# Changing a minibinder's interface with a DUF3168 domain-containing protein

Target, a DUF3168 domain-containing protein: MQIESILRAILVTDPDVAAIIGSRAYQGQLPREPTFPAIVYQMISRPQDGLTGIVQARMQYTCMAESWREAADLADAVRCALHGYRGVQDGARIEYIQYAGQHDDYDETTGIHWIPVDVIVTYLEET

Starting binder, 70 residues: HEFLFEDDELGIRAVGRPQPKDEKGRPVLDVLVRLRDGSEIRKTLYDKYLAQHLRTRFDLFMWKVRREVQ

Backbone model:
């Protein structure tokens, strides 16, 4: 299972995140008929140590909502669910996930608030 | 590469074409929407940070267009 799918599962099964978005976390693009609040996420970079095989992937979880409060609450839930996470899941050992920052934005064209939340995921894929 | 959107039930077709960054270094996407009645909507979308966000801005714009057509 790809690390993106493992991380998505962590988010949509977290009680605080699920209470806000249910299962509305999408890789790369929104569905045709999106409902907000929702998350769109992507991997920004995936540097890997050639000797140890350890990966430090930068992931961005863009928290989107029709109000700033909803977007901010979602961003906080995502940060709390991911920051400091450790575990082994489906052939990946996650050493830790570190919150790497966020910034608030507002899409004036659509009225949607955006809060991209960045994390660094340090992990090793097991054979 | 181009971003594509189609909604046959609402009669919407759209293409988003990435353009060179603007004077402020922002990623740019030109969007052309054609509606069932033959009318066109032209919109330029910008992102402040990353080209990856142009896709999401396109998706949001099409979400708005679909709501307005309904």

The site was a sheet surface bearing the target's Val40, Met64 and Trp114, bordered by loops carrying Leu30, Arg32, Phe36 and Thr109, with acidic Asp105 and Asp107 along one side. The binder approached it mainly with its helix. All structures and binding outcomes here were predicted by computer, not measured.

Each variant was built on the best design so far, called the reference, and compared with it. Changes always refer to binder residues.

## 1. Phe5Leu, Lys43Ala, Arg57Met

This variant was expected to hurt binding, and it had no reliable pose. Originally, strand residues Phe5 and Lys43 lay against the target's Arg32 and Thr109, while helix residue Arg57 formed salt bridges with its Asp105 and Asp107. Methionine cannot pair charges, which may have mattered, though the three changes were not separated.

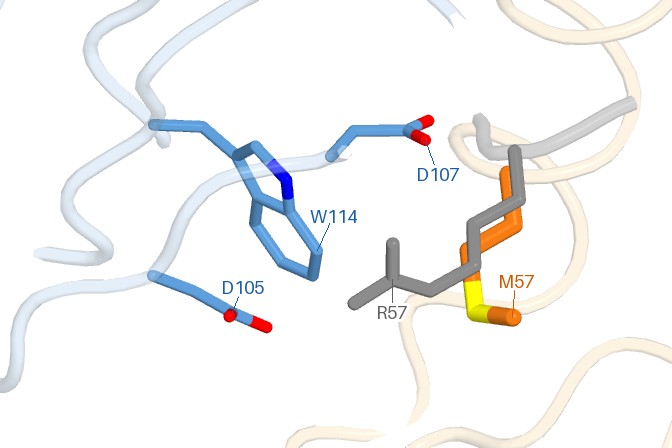
Arg57Met near Asp105, Asp107 and Trp114, with the old side chain gray, the new one orange and target residues blue. Throughout, dashed lines are the polar contacts of just the one model drawn; a bond that most other predictions lack is treated as absent in the text.

## 2. Asp7Ser, Thr56Val

The pair was expected to help greatly and became the reference. In the helix, Thr56 had touched the target's Met64 and Trp114; valine kept both and added Leu30 and Val40. Replacing a hydroxyl with a methyl plausibly suited this greasy patch. The binder's Gln52 also gained a backbone hydrogen bond to the target's Gln42. Strand position 7 only grazed the target's Arg32 either way, so valine was the likelier contributor.

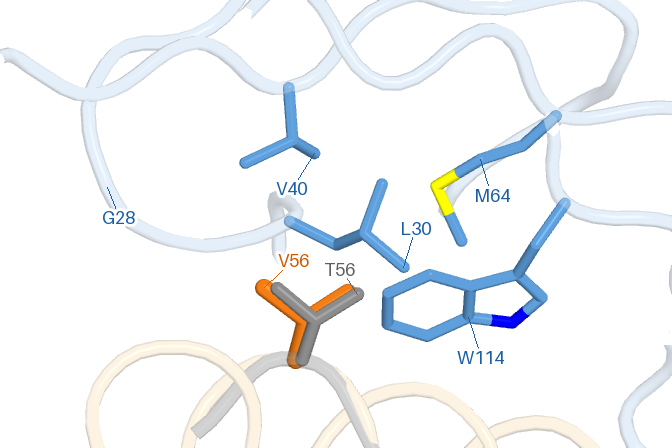
Thr56Val among the target's Leu30, Val40, Met64 and Trp114.

## 3. Lys48Arg, Arg55Gln

These changes were expected to hurt. Loop position 48 stayed at the fringe of the target's Asp105, now brushing Asp104 too, and helix position 55 still rested on the target's Gln29. The contacts offered no clear explanation.

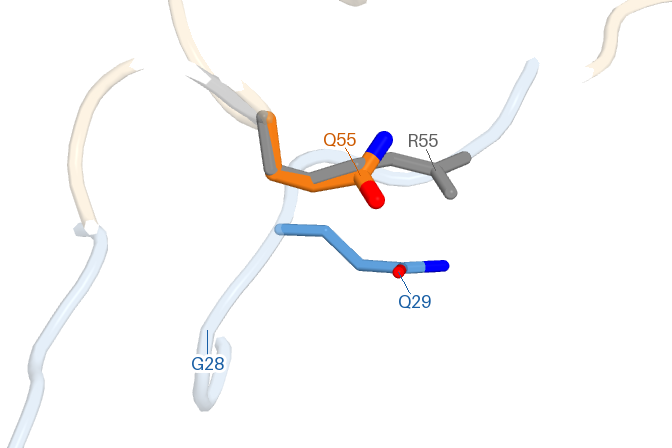
Arg55Gln beside the target's Gly28 and Gln29.

## 4. Lys43Leu, Arg57Ala, Lys64Ala

Here the changes were expected to hurt badly, and no dependable pose emerged. Both lysines had touched the target's Thr109, with helix residue Lys64 also hydrogen bonding to its backbone. Alanine could replace neither that bond nor Arg57's salt bridges, so the combined loss of polar contacts was a plausible cause.

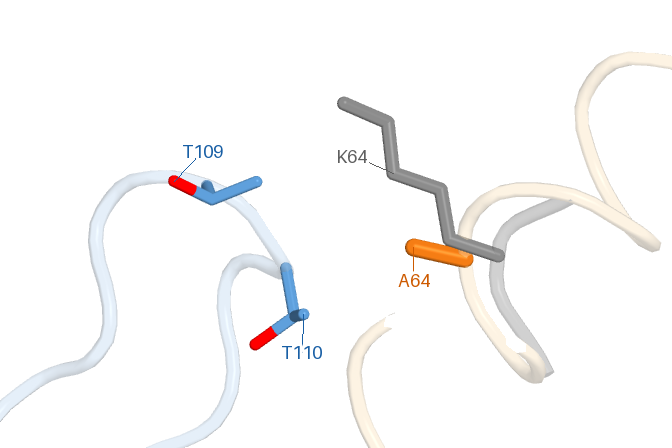
Lys64Ala beside the target's Thr109 and Thr110.

## 5. Phe5Tyr, Val56Arg

This combination was expected to hurt considerably. Tyr5 kept phenylalanine's contact with the target's Arg32. Arg56 made hydrogen bonds to the target's Gln42 and Thr62 but gave up Leu30 and Met64, and the binder's Gln52 lost its backbone bond. The new polar contacts probably could not repay placing a charge on a hydrophobic patch.

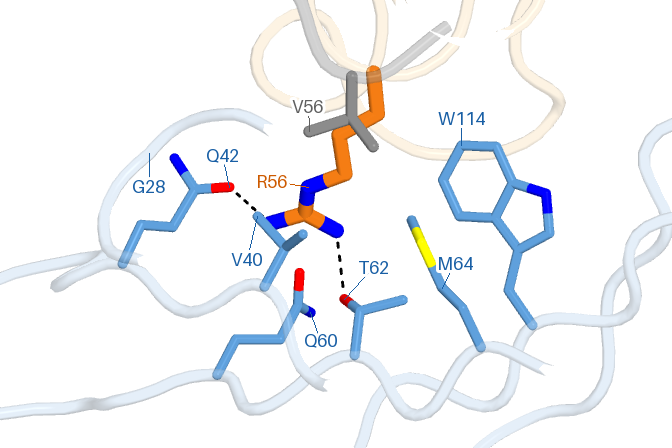
Val56Arg among the target's Val40, Gln42, Thr62, Met64 and Trp114.

## 6. Gln19Gly, Val28Lys, Gln52Glu

The trio was expected to hurt. Loop position 19 and strand position 28 had no lasting target contact before or after, and helix position 52 kept its backbone bond to the target's Gln42. The binder's Lys64 lost its hydrogen bond, but the contacts left the cause unclear.

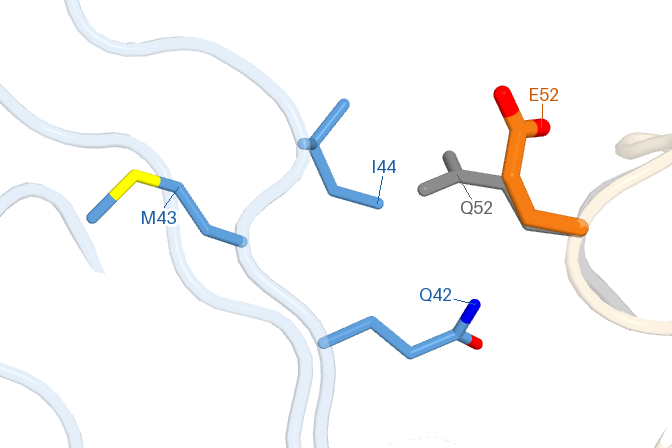
Gln52Glu near the target's Gln42, Met43 and Ile44.

## 7. His53Tyr, Leu60Arg

These helix changes were expected to hurt severely, leaving the placement uncertain. His53 had hydrogen bonded to the target's Gln60, while Leu60 nestled among its Leu30, Phe36, Met64, Ile112 and Trp114. Arginine probably fitted poorly in those nonpolar surroundings, although the bulkier tyrosine could also have contributed.

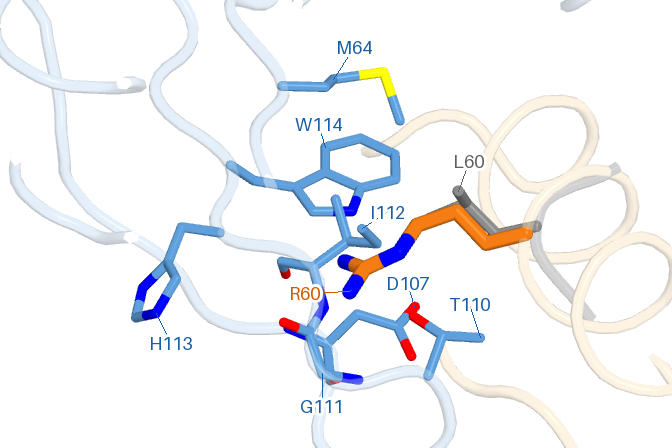
Leu60Arg, overlaid on the reference pose, near the target's Met64, Asp107, Ile112 and Trp114.

## 8. Phe5Leu, Arg55Gln

Together, these were expected to hurt a great deal. Leu5 no longer reached the target's Arg32, and Gln55 only skimmed its Gly28 and Gln29. The binder's Glu6 and Lys64 lost hydrogen bonds, while its Arg66 moved near the similarly charged Arg32. Both variants carrying Gln55 fared poorly, hinting that arginine suited this position better, though neither isolated it.

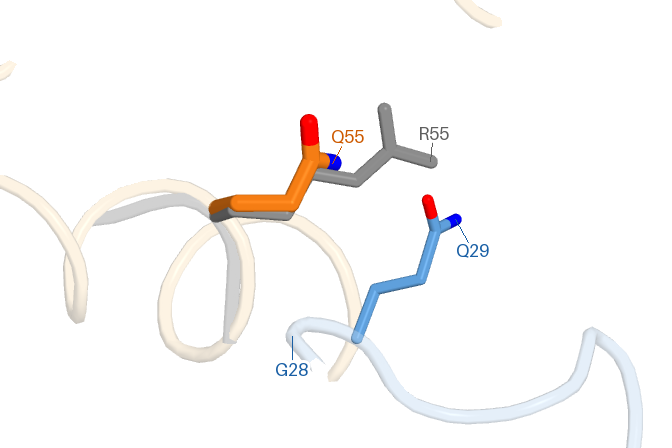
Arg55Gln next to the target's Gly28 and Gln29.

## 9. Ser7Asp, Pro27Phe, Gln52Glu

This set was expected to help, and all three changes entered the reference. The restored Asp7 still only grazed the target's Arg32, and strand position 27 stayed clear of the target. Glu52 rested against the target's Gln42 in place of the earlier backbone bond. These contacts did not explain the gain, and Glu52 had also appeared in the unfavorable variant 6.

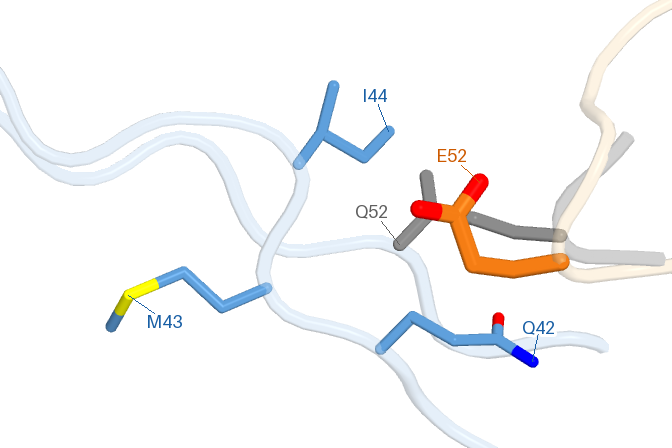
Gln52Glu beside the target's Gln42, Met43 and Ile44.

## 10. Phe5Ile, Lys43Arg

Both changes were carried forward, since together they were expected to help. Ile5 gave up the contact with the target's Arg32, showing that an aromatic ring was dispensable there, and position 43 remained at the edge of its Thr109.

The benefit may have been indirect. The binder's Glu9 gained a salt bridge to Arg32, and its Arg57 a hydrogen bond to the target's Tyr106 backbone. Meanwhile, the binder lost Glu6's backbone bond and Arg66's salt bridge to the target's Glu33.

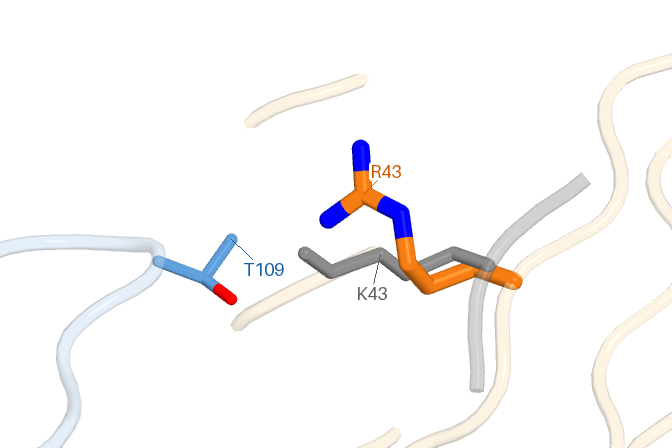
Lys43Arg beside the target's Thr109.

## 11. Tyr49Glu, Arg57Lys, Leu60Ala

The changes were expected to hurt substantially. Loop residue Tyr49 had lain on the target's His103 and Asp105, whereas glutamate sat near its Asp118, a like charge. Lys57, though still positive, lost both salt bridges and the backbone bond, suggesting that arginine's reach and geometry mattered. Ala60 touched only the target's Thr110, abandoning leucine's hydrophobic partners. Any of these could have contributed.

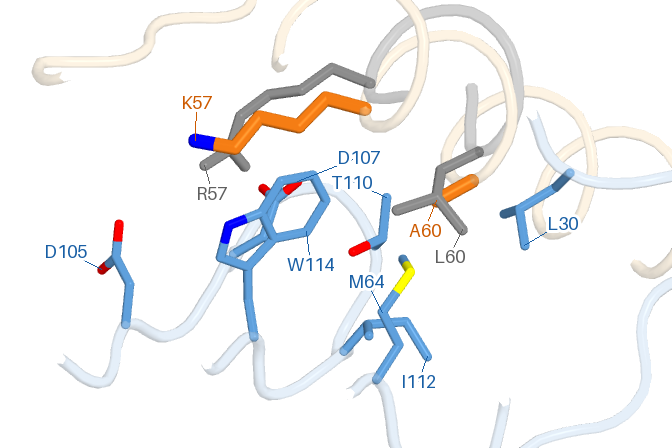
Leu60Ala and Arg57Lys near the target's Leu30, Met64, Asp105, Asp107 and Trp114.

## 12. Arg55His, Trp63Phe, Arg66Glu

These three helix changes were expected to hurt heavily, and the pose became unreliable. Arg55 had rested on the target's Gln29, and Trp63 had spanned its Pro34, Phe36, Thr110 and Ile112, which a smaller ring might cover less well. Glutamate at 66 looked complementary to the target's Arg32, but any benefit was hidden in this combination.

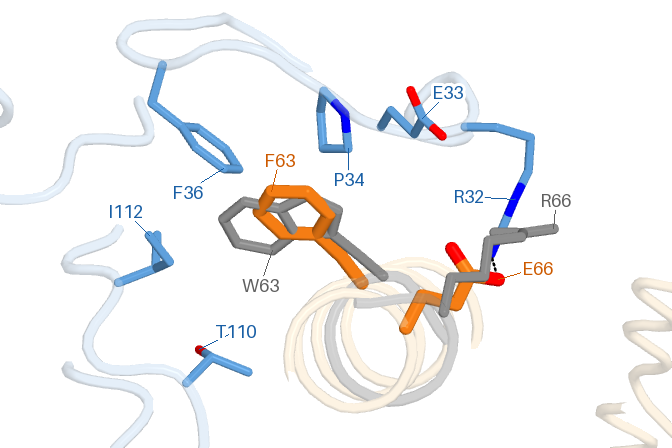
Trp63Phe and Arg66Glu near the target's Arg32, Glu33, Pro34, Phe36 and Ile112.

## 13. Leu50Met, Asp59Lys, Trp63Ile

Again the changes were expected to hurt greatly, with no trustworthy pose. Loop residue Leu50 had touched the target's Ile44, and helix residue Asp59 had hydrogen bonded to its Leu30 backbone. Lysine cannot accept a hydrogen bond as aspartate does, and isoleucine lacks tryptophan's broad face; either loss could have been costly.

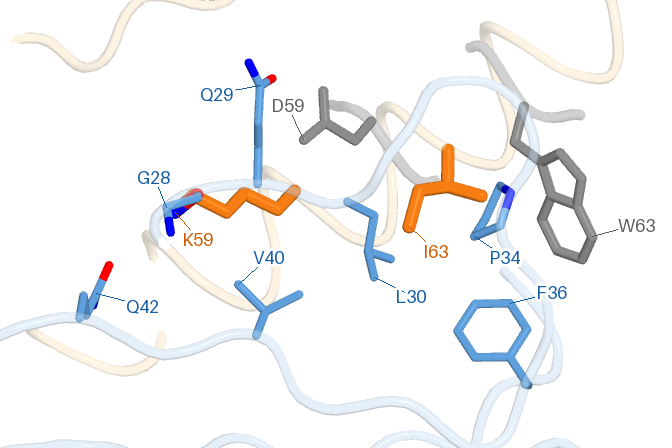
Trp63Ile and Asp59Lys near the target's Gln29, Leu30, Pro34 and Phe36.

## 14. Tyr49Phe, Arg57Ala

This pair was expected to hurt markedly. Phe49 kept the target's His103 but lost Asp105. Ala57 shed the salt bridges and backbone bond and scarcely reached the target's Trp114. Arginine's removal seemed the larger loss, consistent with every other replacement there.

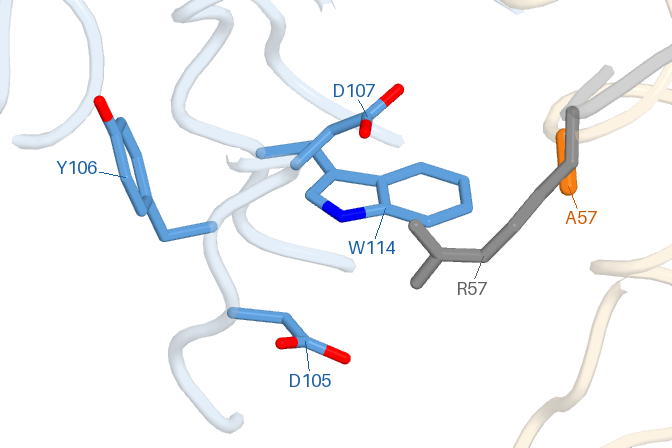
Arg57Ala near the target's Asp105, Tyr106, Asp107 and Trp114.

## 15. Arg43Leu, Asp47Tyr, Leu60Arg

The combination was expected to hurt sharply and could not be placed reliably. Arg43 had only brushed the target's Thr109. Strand residue Asp47 had sat near the target's Asp105, so tyrosine removed a possible repulsion, but charged Arg60 probably disrupted the hydrophobic center, as suspected in variant 7.

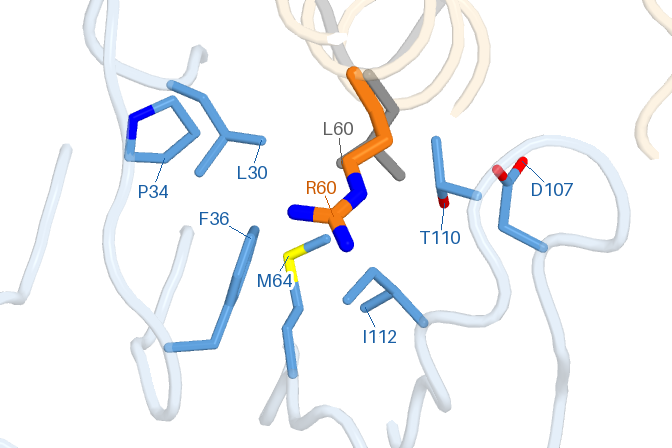
Leu60Arg, superimposed on the reference pose, among the target's Leu30, Phe36, Met64 and Ile112.

## 16. Leu10Arg, Tyr49Trp

These loop changes were expected to hurt. Leu10 had grazed the target's Arg32; arginine gained a salt bridge to its Glu33 but brought positive charge near Arg32. Trp49 added a hydrogen bond to the target's His103 while losing Asp105. The repulsion or the lost contact may have outweighed the new bonds.

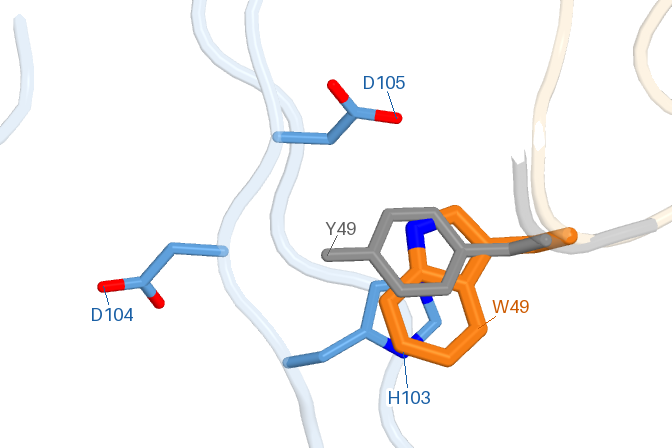
Tyr49Trp beside the target's His103, Asp104 and Asp105.

## The final design and what the target favors

Variant 10 was the best overall, with a confidently modelled interface and far better predicted binding than the start. It carried Phe5Ile, Pro27Phe, Lys43Arg, Gln52Glu and Thr56Val.

Final binder: HEFLIEDDELGIRAVGRPQPKDEKGRFVLDVLVRLRDGSEIRRTLYDKYLAEHLRVRFDLFMWKVRREVQ

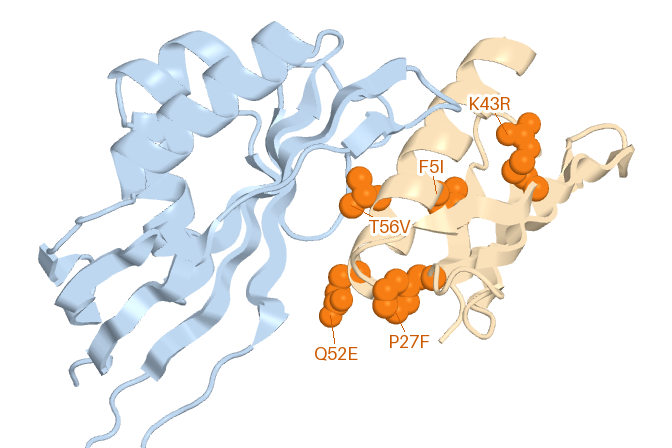
The final complex, with the target pale blue, the binder pale orange and side chains differing from the start as orange spheres.

Because changes came in groups, individual preferences remain inferences. The predictions favored a hydrophobic helix face, with the binder's Val56 and Leu60 against the target's Leu30, Met64 and Trp114, and its broad Trp63 over the target's Pro34 and Phe36.

Around that face, they favored binder Arg57 pairing with the target's Asp105 and Asp107, Tyr49 against its His103 and Asp105, and Arg55 against its Gln29. The binder's His53 and Asp59 supplied hydrogen bonds, and its acidic Asp7 and Glu9 paired with the target's Arg32 in the final model.

The predictions argued against placing charge at binder positions 56 or 60, shrinking Leu60 or Trp63, and replacing Arg57, even with lysine.